A tryptophan flanked by helices marks this site on HslU (LapA), the ATP-binding subunit of the ATP-dependent Hsl protease from Pseudomonas. The binder is an antibody Fv. Every structure here is predicted, and every binding outcome is computed from those structures rather than measured.

Target: MSKIASPVSQARDSYELVGRRIQRLIAAPGVQKVQVVTVARNDDESPEAWQQVLQEIEDTSGVRMERLESGAVRIGWREYCEA

Starting design: VH: DVQLQESGPSLVKPSQTLSLTCSVTGDLISSQFWSWIRKFPGNRLEYMGYVYFKIFSYYNPSLKSRISITRDTSKNQYYLDLNSVTTEDTATYYCANILRGYWGQGTLVTVSA VL: DIVLTQSPATLSVTPGNSVSLSCRASQSIDDYLHWYQQKSHESPRLLIKFASELQSGIPSRFSGSGSGTDFTLSINSVETEDFGMYFCQQADSSTHTFGGGTKLEIK

Folding the sequences together gives this model.
């Protein structure tokens, strides 16, 4: 435990961990070429942090988000959405 | 068509913050990578970082403690702040959407006492 | 950082002849390599993306090839408007890097 923090600090850390993981997936050059990615919550990630990150992405204009039966989410933008 | 235009001061004193604005017309900034790149004297190009979606940004590690890139989707603008500048930060600064091939005209910023 | 080495640094050519410009990466970057043209006092202009995909609006005399570490930009039948600087850029790592450039000049 490199950090002992209040509930607010722990919630921010969870949000930032999920956000950085999704950012890395979206920024991958292969994903940027096709402009669609499917992501799923890791078991060790807070469901609340997960939902908050997804909501902020979905609030971005030009983004289409589809929730799959598996619980995964398909996020598409620009060329994927402009078909 | 899409146009990008840089604006801000052309002269900044050492130790101050360099602040630039990129104004985008013809497309919305919300779902694409919007970057800052600079070109030093001698034609060396350096990628500075990007903003993407509402919440993602990336900064070149060489600038990480000094750089901030932010956006205002209601104005369709994004911004560069580079703190604690020195004369080695003198360069032409470009805003760009690299993958789409959109670049601003560039703005020369000189850091001088 | 991934280093891109462009050669030659300067290439002199008579209009009408064809040329090839080289970009070599310090490690494999698959096909995540883009080519730009920059003329004096202008912004960079994207020519080729993903090593070989011609950007819309770019003349077909431009073409790109290569993957991994060795990449080539070819200009078939160089025209006077083609003189200027050419840069390669990799997009494989989060910190994108640029080559040092090749100056294409009239012989």
């Amino acid at each position: 435990m490199s950090k002992i923090a209040s509930p607010v600090s722990q919630a921010r850390d969870s949000y930032e961990l999920v956000g950085r993981r999704i950012q890395r997936l979206i920024a991958a050059p292969g994903v940027q070429k096709v402009q669609v990615v499917t992501v799923a919550r890791n078991d060790d990630e807070s469901p609340e942090a997960w939902q908050q990150v997804l909501q902020e992405i979905e609030d971005t204009s030009g983004v289409r988000m589809e929730r799959l039966e598996s619980g995964a989410v398909r996020i598409g933008w620009r060329e994927y959405c402009e078909a | 068509d899409v146009q990008l235009q840089e604006s801000g001061p052309s002269l900044v004193k050492p130790s101050q913050t360099l602040s630039l604005t990129c104004s985008v017309t013809g497309d919305l900034i919300s779902s694409q990578f919007w970057s800052w790149i600079r070109k030093f004297p001698g034609n060396r190009l350096e990628y500075m970082g990007y903003v993407y979606f509402k919440i993602f940004s990336y900064y070149n590690p060489s600038l990480k403690s000094r750089i901030s890139i932010t956006r205002d989707t209601s104005k369709n603008q994004y911004y560069l702040d580079l703190n604690s500048v020195t004369t080695e930060d003198t360069a032409t600064y470009y805003c760009a959407n690299i993958l789409r091939g959109y670049w601003g005209q560039g703005t020369l910023v000189t850091v001088s006492a | 950082d991934i280093v891109l080495t462009q050669s030659p640094a300067t290439l002199s050519v008579t209009p009408g002849n064809s040329v090839s410009l080289s970009c070599r990466a310090s490690q494999s970057i698959d096909d995540y390599l883009h080519w730009y043209q920059q003329k004096s006092h202008e912004s960079p202009r994207l020519l080729i993306k993903f090593a070989s995909e011609l950007q819309s609006g770019i003349p077909s005399r431009f073409s790109g090839s290569g993957s991994g570490t060795d990449f080539t930009l070819s200009i078939n039948s160089v025209e006077t408007e083609d003189f200027g600087m050419y840069f390669c850029q990799q997009a494989d790592s989060s910190t994108h890097t640029f080559g040092g450039g090749t100056k294409l000049e009239i012989k």

Numbering runs sequentially along each chain, not by an antibody scheme. Binder residues are labelled heavy or light. At the start, CDR-H2 lies against target I26, I57 and W77, while the light chain meets target P29, G30 and K33.

The first candidate combines heavy F33->Y and heavy Y52->N. Heavy F33, in CDR-H1, rests on target A27 and Q32; heavy Y52, in CDR-H2, lies against target I26 and W77 and hydrogen-bonds to target Q32 and W77. Probably, going by the prediction, the pair leaves the binder holding less tightly, so neither is kept. No reliable pose emerges, and the effects of the two swaps cannot be separated.

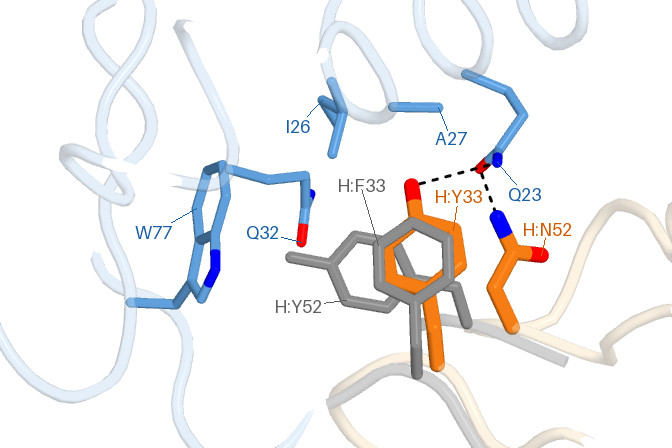
Heavy Y52->N and F33->Y near target I26, A27, Q32 and W77, with old side chains gray, new ones orange and target residues blue. Throughout, dashed lines are the polar contacts of just the one model drawn; only those that persist from model to model count as bonds in the text.

Next is light F50->Q in CDR-L2, where the ring leans on target K33. For this variant, predicted binding strength shrinks, and the phenylalanine stays. The model cannot place the binder with confidence, but glutamine plausibly gives the lysine's hydrocarbon stem a poorer surface than a flat ring does.

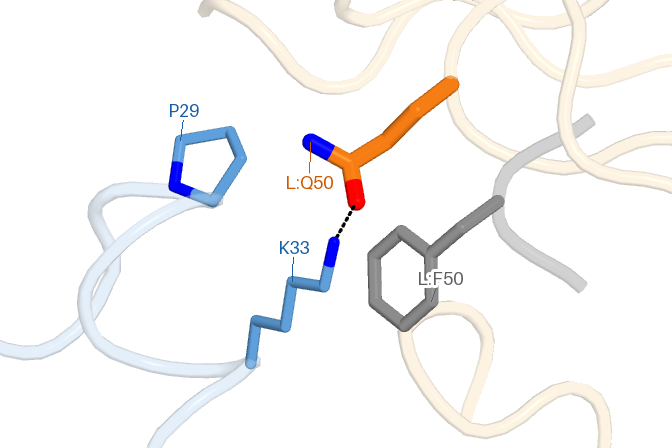
Light F50->Q beside target P29 and K33.

Heavy F56->V comes with light Y32->Q. The CDR-H2 phenylalanine nestles among target G19, I22, Q23 and I57, and the CDR-L1 tyrosine covers target P29 and G30. I'd call the pair a predicted loser for binding, and it is dropped. The bound arrangement is uncertain. Both rings lie over glycines, which leave room for broad side chains, so either replacement could open a gap.

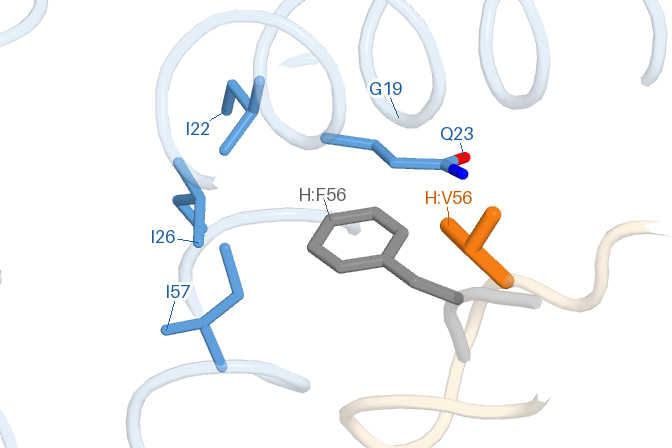
Heavy F56->V among target G19, I22, Q23, I26 and I57.

In CDR-H1, heavy S30->Q is paired with heavy F33->Y. The serine hydrogen-bonds to the backbone of target S61, and the phenylalanine contacts target A27 and Q32. Given these swaps, the binder is expected to bind worse, so the starting design stands. There is no trustworthy pose to inspect. Both candidates carrying heavy Y33 lose ground, hinting that its hydroxyl fits poorly, though neither isolates it.

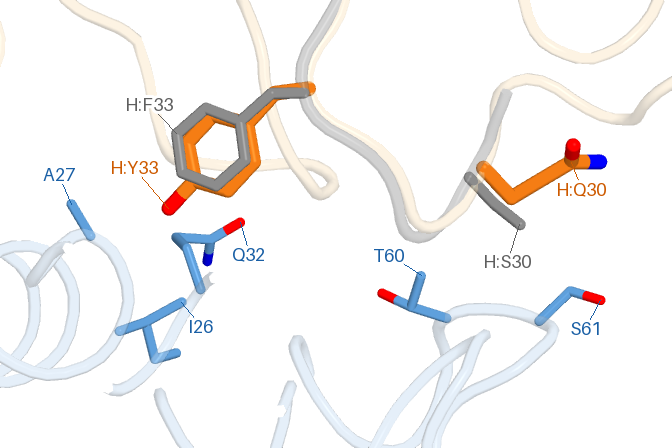
Heavy F33->Y and S30->Q near target A27, Q32, T60 and S61.

Heavy L99->K changes a CDR-H3 leucine that only grazes target Q32. Here the swap lowers predicted binding and is set aside. The lysine's placement is unresolved, but a positive charge near target K33 may be unwelcome.

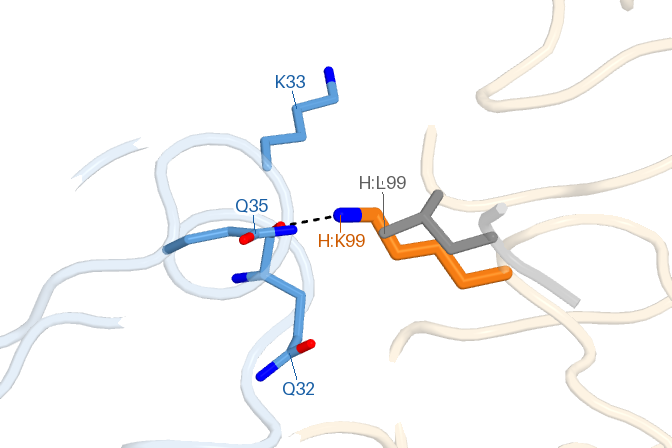
Heavy L99->K near target Q32, K33 and Q35.

Light D31->G replaces a CDR-L1 aspartate that forms a salt bridge with target K33. If it goes ahead, the best design so far is roughly matched in modelled binding, so the swap is not adopted. Glycine makes no lasting target contact. The bridge seems to add little, as is common when water competes for the charges.

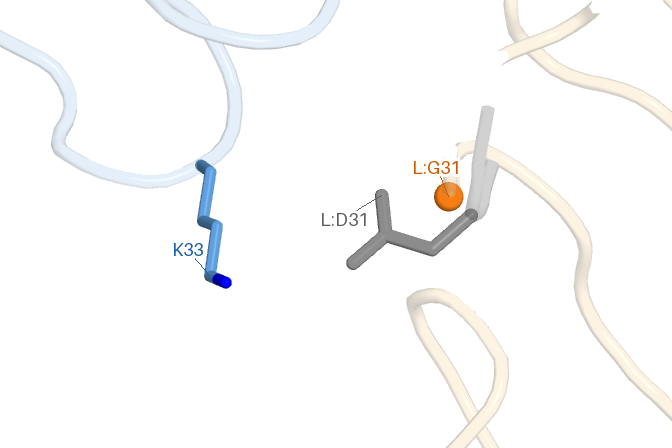
Light D31->G beside target K33.

Heavy F33->M is tried with heavy K54->S. The phenylalanine sits on target A27 and Q32, while the CDR-H2 lysine hydrogen-bonds through its backbone to target T60. The prediction is that these swaps leave the binder holding far more tightly, and both carry forward. Heavy S54 hydrogen-bonds to target T60 and the backbone of target E56, while heavy M33 only brushes the ring's former partners. Heavy S31 now meets target W77, and heavy Y52 gains contact with target A27 and a hydrogen bond to the backbone of target I26. A flexible methionine and a short serine may let the loops settle closer, though neither can be credited alone.

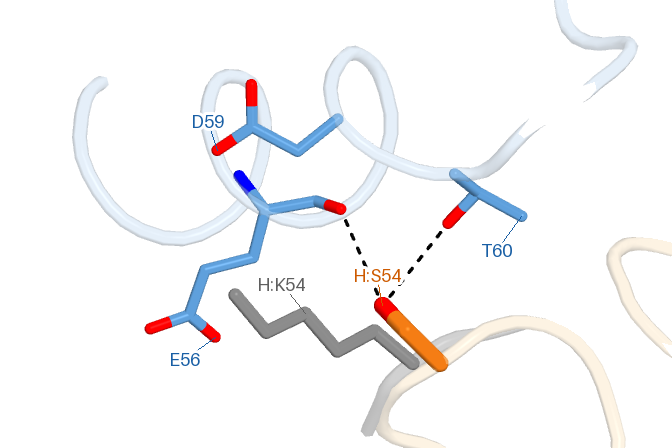
Heavy K54->S beside target E56, D59 and T60.

On that background come heavy F56->H and light D31->Y. The phenylalanine contacts target G19, I22, Q23, I26 and I57; the aspartate pairs with target K33. For this variant, computed binding strength shrinks sharply, and both swaps are discarded. No dependable pose results. Since removing the aspartate earlier made little difference, I suspect the polar histidine on a greasy patch, although a bulky light Y31 could also interfere.

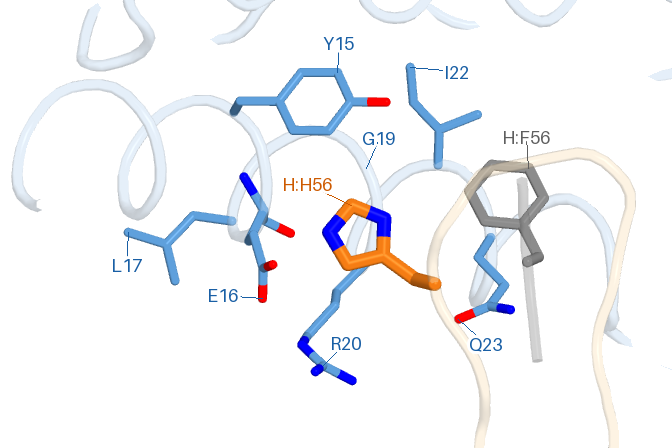
Heavy F56->H near target Y15, G19, I22 and Q23.

Heavy I55->V shortens a CDR-H2 side chain that rests against target E56. I'd call it a loser for predicted binding by a wide margin, and isoleucine remains. The model gives no firm placement. The missing carbon may matter for close packing, but the known contact hardly explains so large an effect.

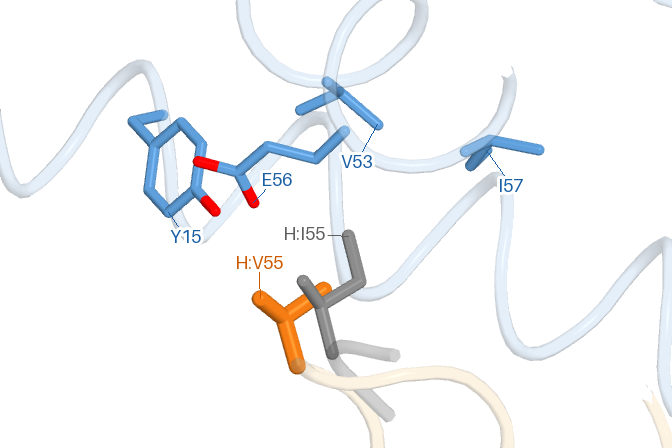
Heavy I55->V among target Y15, V53, E56 and I57.

Light D92->E lengthens a CDR-L3 acid that skims target P29. Here the swap keeps modelled binding about steady and is not taken up. Glutamate makes the same glancing contact, suggesting that this position is peripheral.

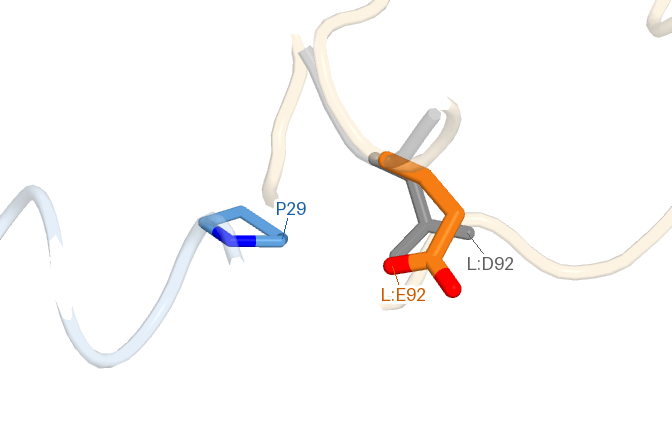
Light D92->E beside target P29.

Light E53->W alters a CDR-L2 glutamate that began in a salt bridge with target K33 but now scarcely reaches it. With this swap, the best design so far is outperformed in predicted binding, and the tryptophan is kept. Its ring lies against target K33, which light Y32 now contacts too, while heavy Y52 loses its packing against target Q32. Aromatic faces around the lysine seem to offer more than a loosely placed opposite charge.

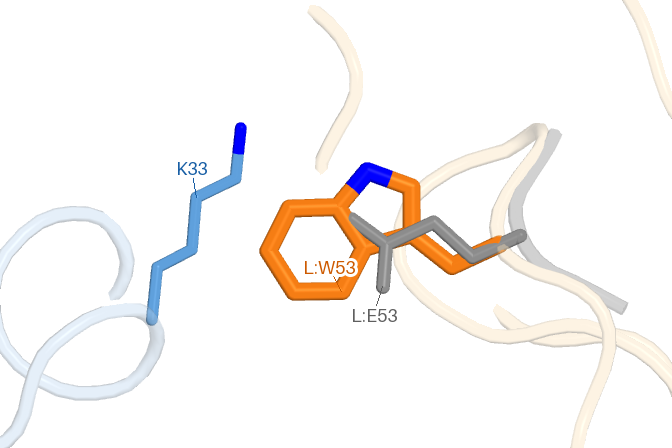
Light E53->W beside target K33.

Heavy Y52->Q replaces a ring that contacts target I26, A27 and W77 and hydrogen-bonds to target Q32, W77 and the I26 backbone. If it goes ahead, the best design so far is expected to be outperformed, so it carries forward. Glutamine touches target I26, Q32 and W77 only lightly, and the contacts do not explain the gain. The earlier loss with asparagine may therefore reflect its shorter reach or the accompanying heavy F33->Y.

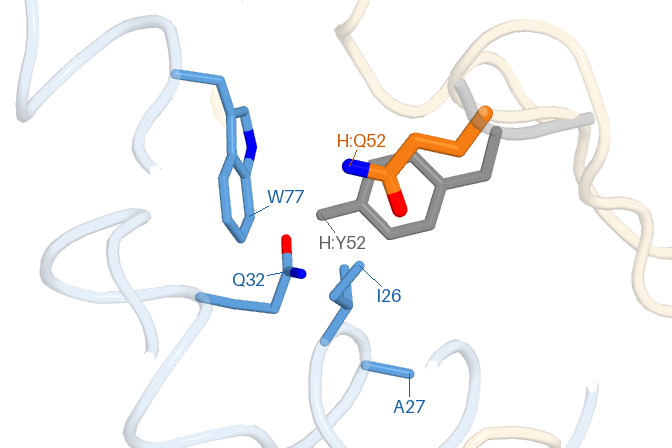
Heavy Y52->Q near target I26, A27, Q32 and W77.

Heavy S31->V is combined with heavy I98->L. The CDR-H1 serine lightly borders target T60 through V63, W77 and R78; the CDR-H3 isoleucine has no consistent target contact. Probably, by this calculation, the pair leaves binding weaker, and it is dropped. Valine presses on target G62 and W77, the leucine stays off the target, and heavy M33 closes on target Q32. However, heavy Q32 loses its packing with target R78, heavy L99 its packing with target Q32, and heavy R100 its salt bridge to target E82. The added bulk may displace neighbouring residues.

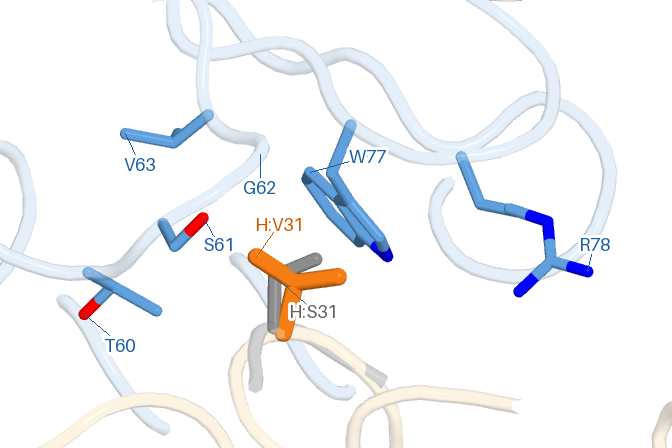
Heavy S31->V near target S61, G62, W77 and R78.

Heavy S31->V now goes in alone, replacing the same lightly engaged serine. For this variant, predicted binding strength shrinks greatly, and serine stays. Valine again meets target G62 and W77, and heavy M33 and Q52 engage target Q32. The bridge to target E82 again breaks, and light Y32 slips off target K33. Valine itself thus appears harmful, perhaps acting as a wedge. Heavy I98->L seems to soften the damage, for reasons the contacts leave unclear.

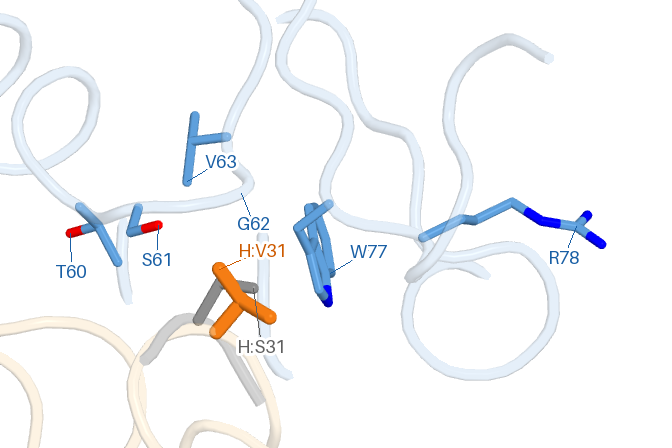
Heavy S31->V beside target T60 through V63, W77 and R78.

Heavy R100->H changes a CDR-H3 arginine that forms salt bridges with target E79 and E82 while sitting near the like-charged target R78. I'd call it a loser for computed binding, and arginine is retained. Histidine merely grazes target Q35, R78 and E79. Shorter and mostly neutral, it likely gives up more attraction than it relieves repulsion.

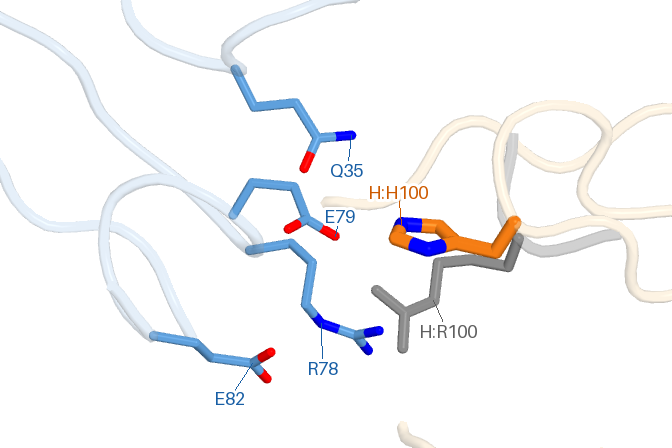
Heavy R100->H near target Q35, R78, E79 and E82.

The best design overall carries heavy F33->M, heavy Y52->Q, heavy K54->S and light E53->W, and is predicted to bind far better than the start, with a confidently modelled interface.

Final design: VH: DVQLQESGPSLVKPSQTLSLTCSVTGDLISSQMWSWIRKFPGNRLEYMGYVQFSIFSYYNPSLKSRISITRDTSKNQYYLDLNSVTTEDTATYYCANILRGYWGQGTLVTVSA VL: DIVLTQSPATLSVTPGNSVSLSCRASQSIDDYLHWYQQKSHESPRLLIKFASWLQSGIPSRFSGSGSGTDFTLSINSVETEDFGMYFCQQADSSTHTFGGGTKLEIK

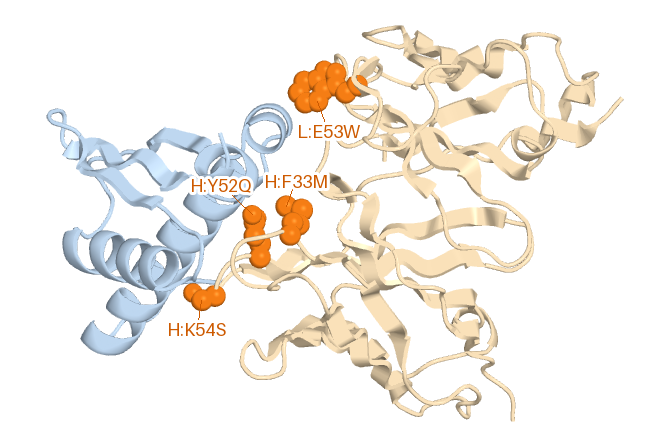
The final complex, with the target pale blue, the binder pale orange and side chains that differ from the start as orange spheres.

Against this target, the predictions favor a hydrophobic CDR-H2 core: heavy F53, never swapped, on target I26, I57, V63 and W77, heavy F56 over target G19 and I22, and heavy I55 against target E56. Hydrogen bonds border it, from heavy S54 to target E56 and T60, and from heavy Y50 and S57 to target Q23. They also favor glutamine at heavy 52, methionine at heavy 33 together with serine at heavy 54, aromatic light Y32, F50 and W53 around target K33, and the long, positive heavy R100 reaching target E79 and E82. Light 31 tolerates glycine and light 92 glutamate. The predictions argue against valine at heavy 31 or 55, lysine at heavy 99, histidine at heavy 100 and glutamine at light 50. Less certainly, since these swaps come only in pairs, they disfavor tyrosine at heavy 33 and smaller or more polar side chains at heavy 56.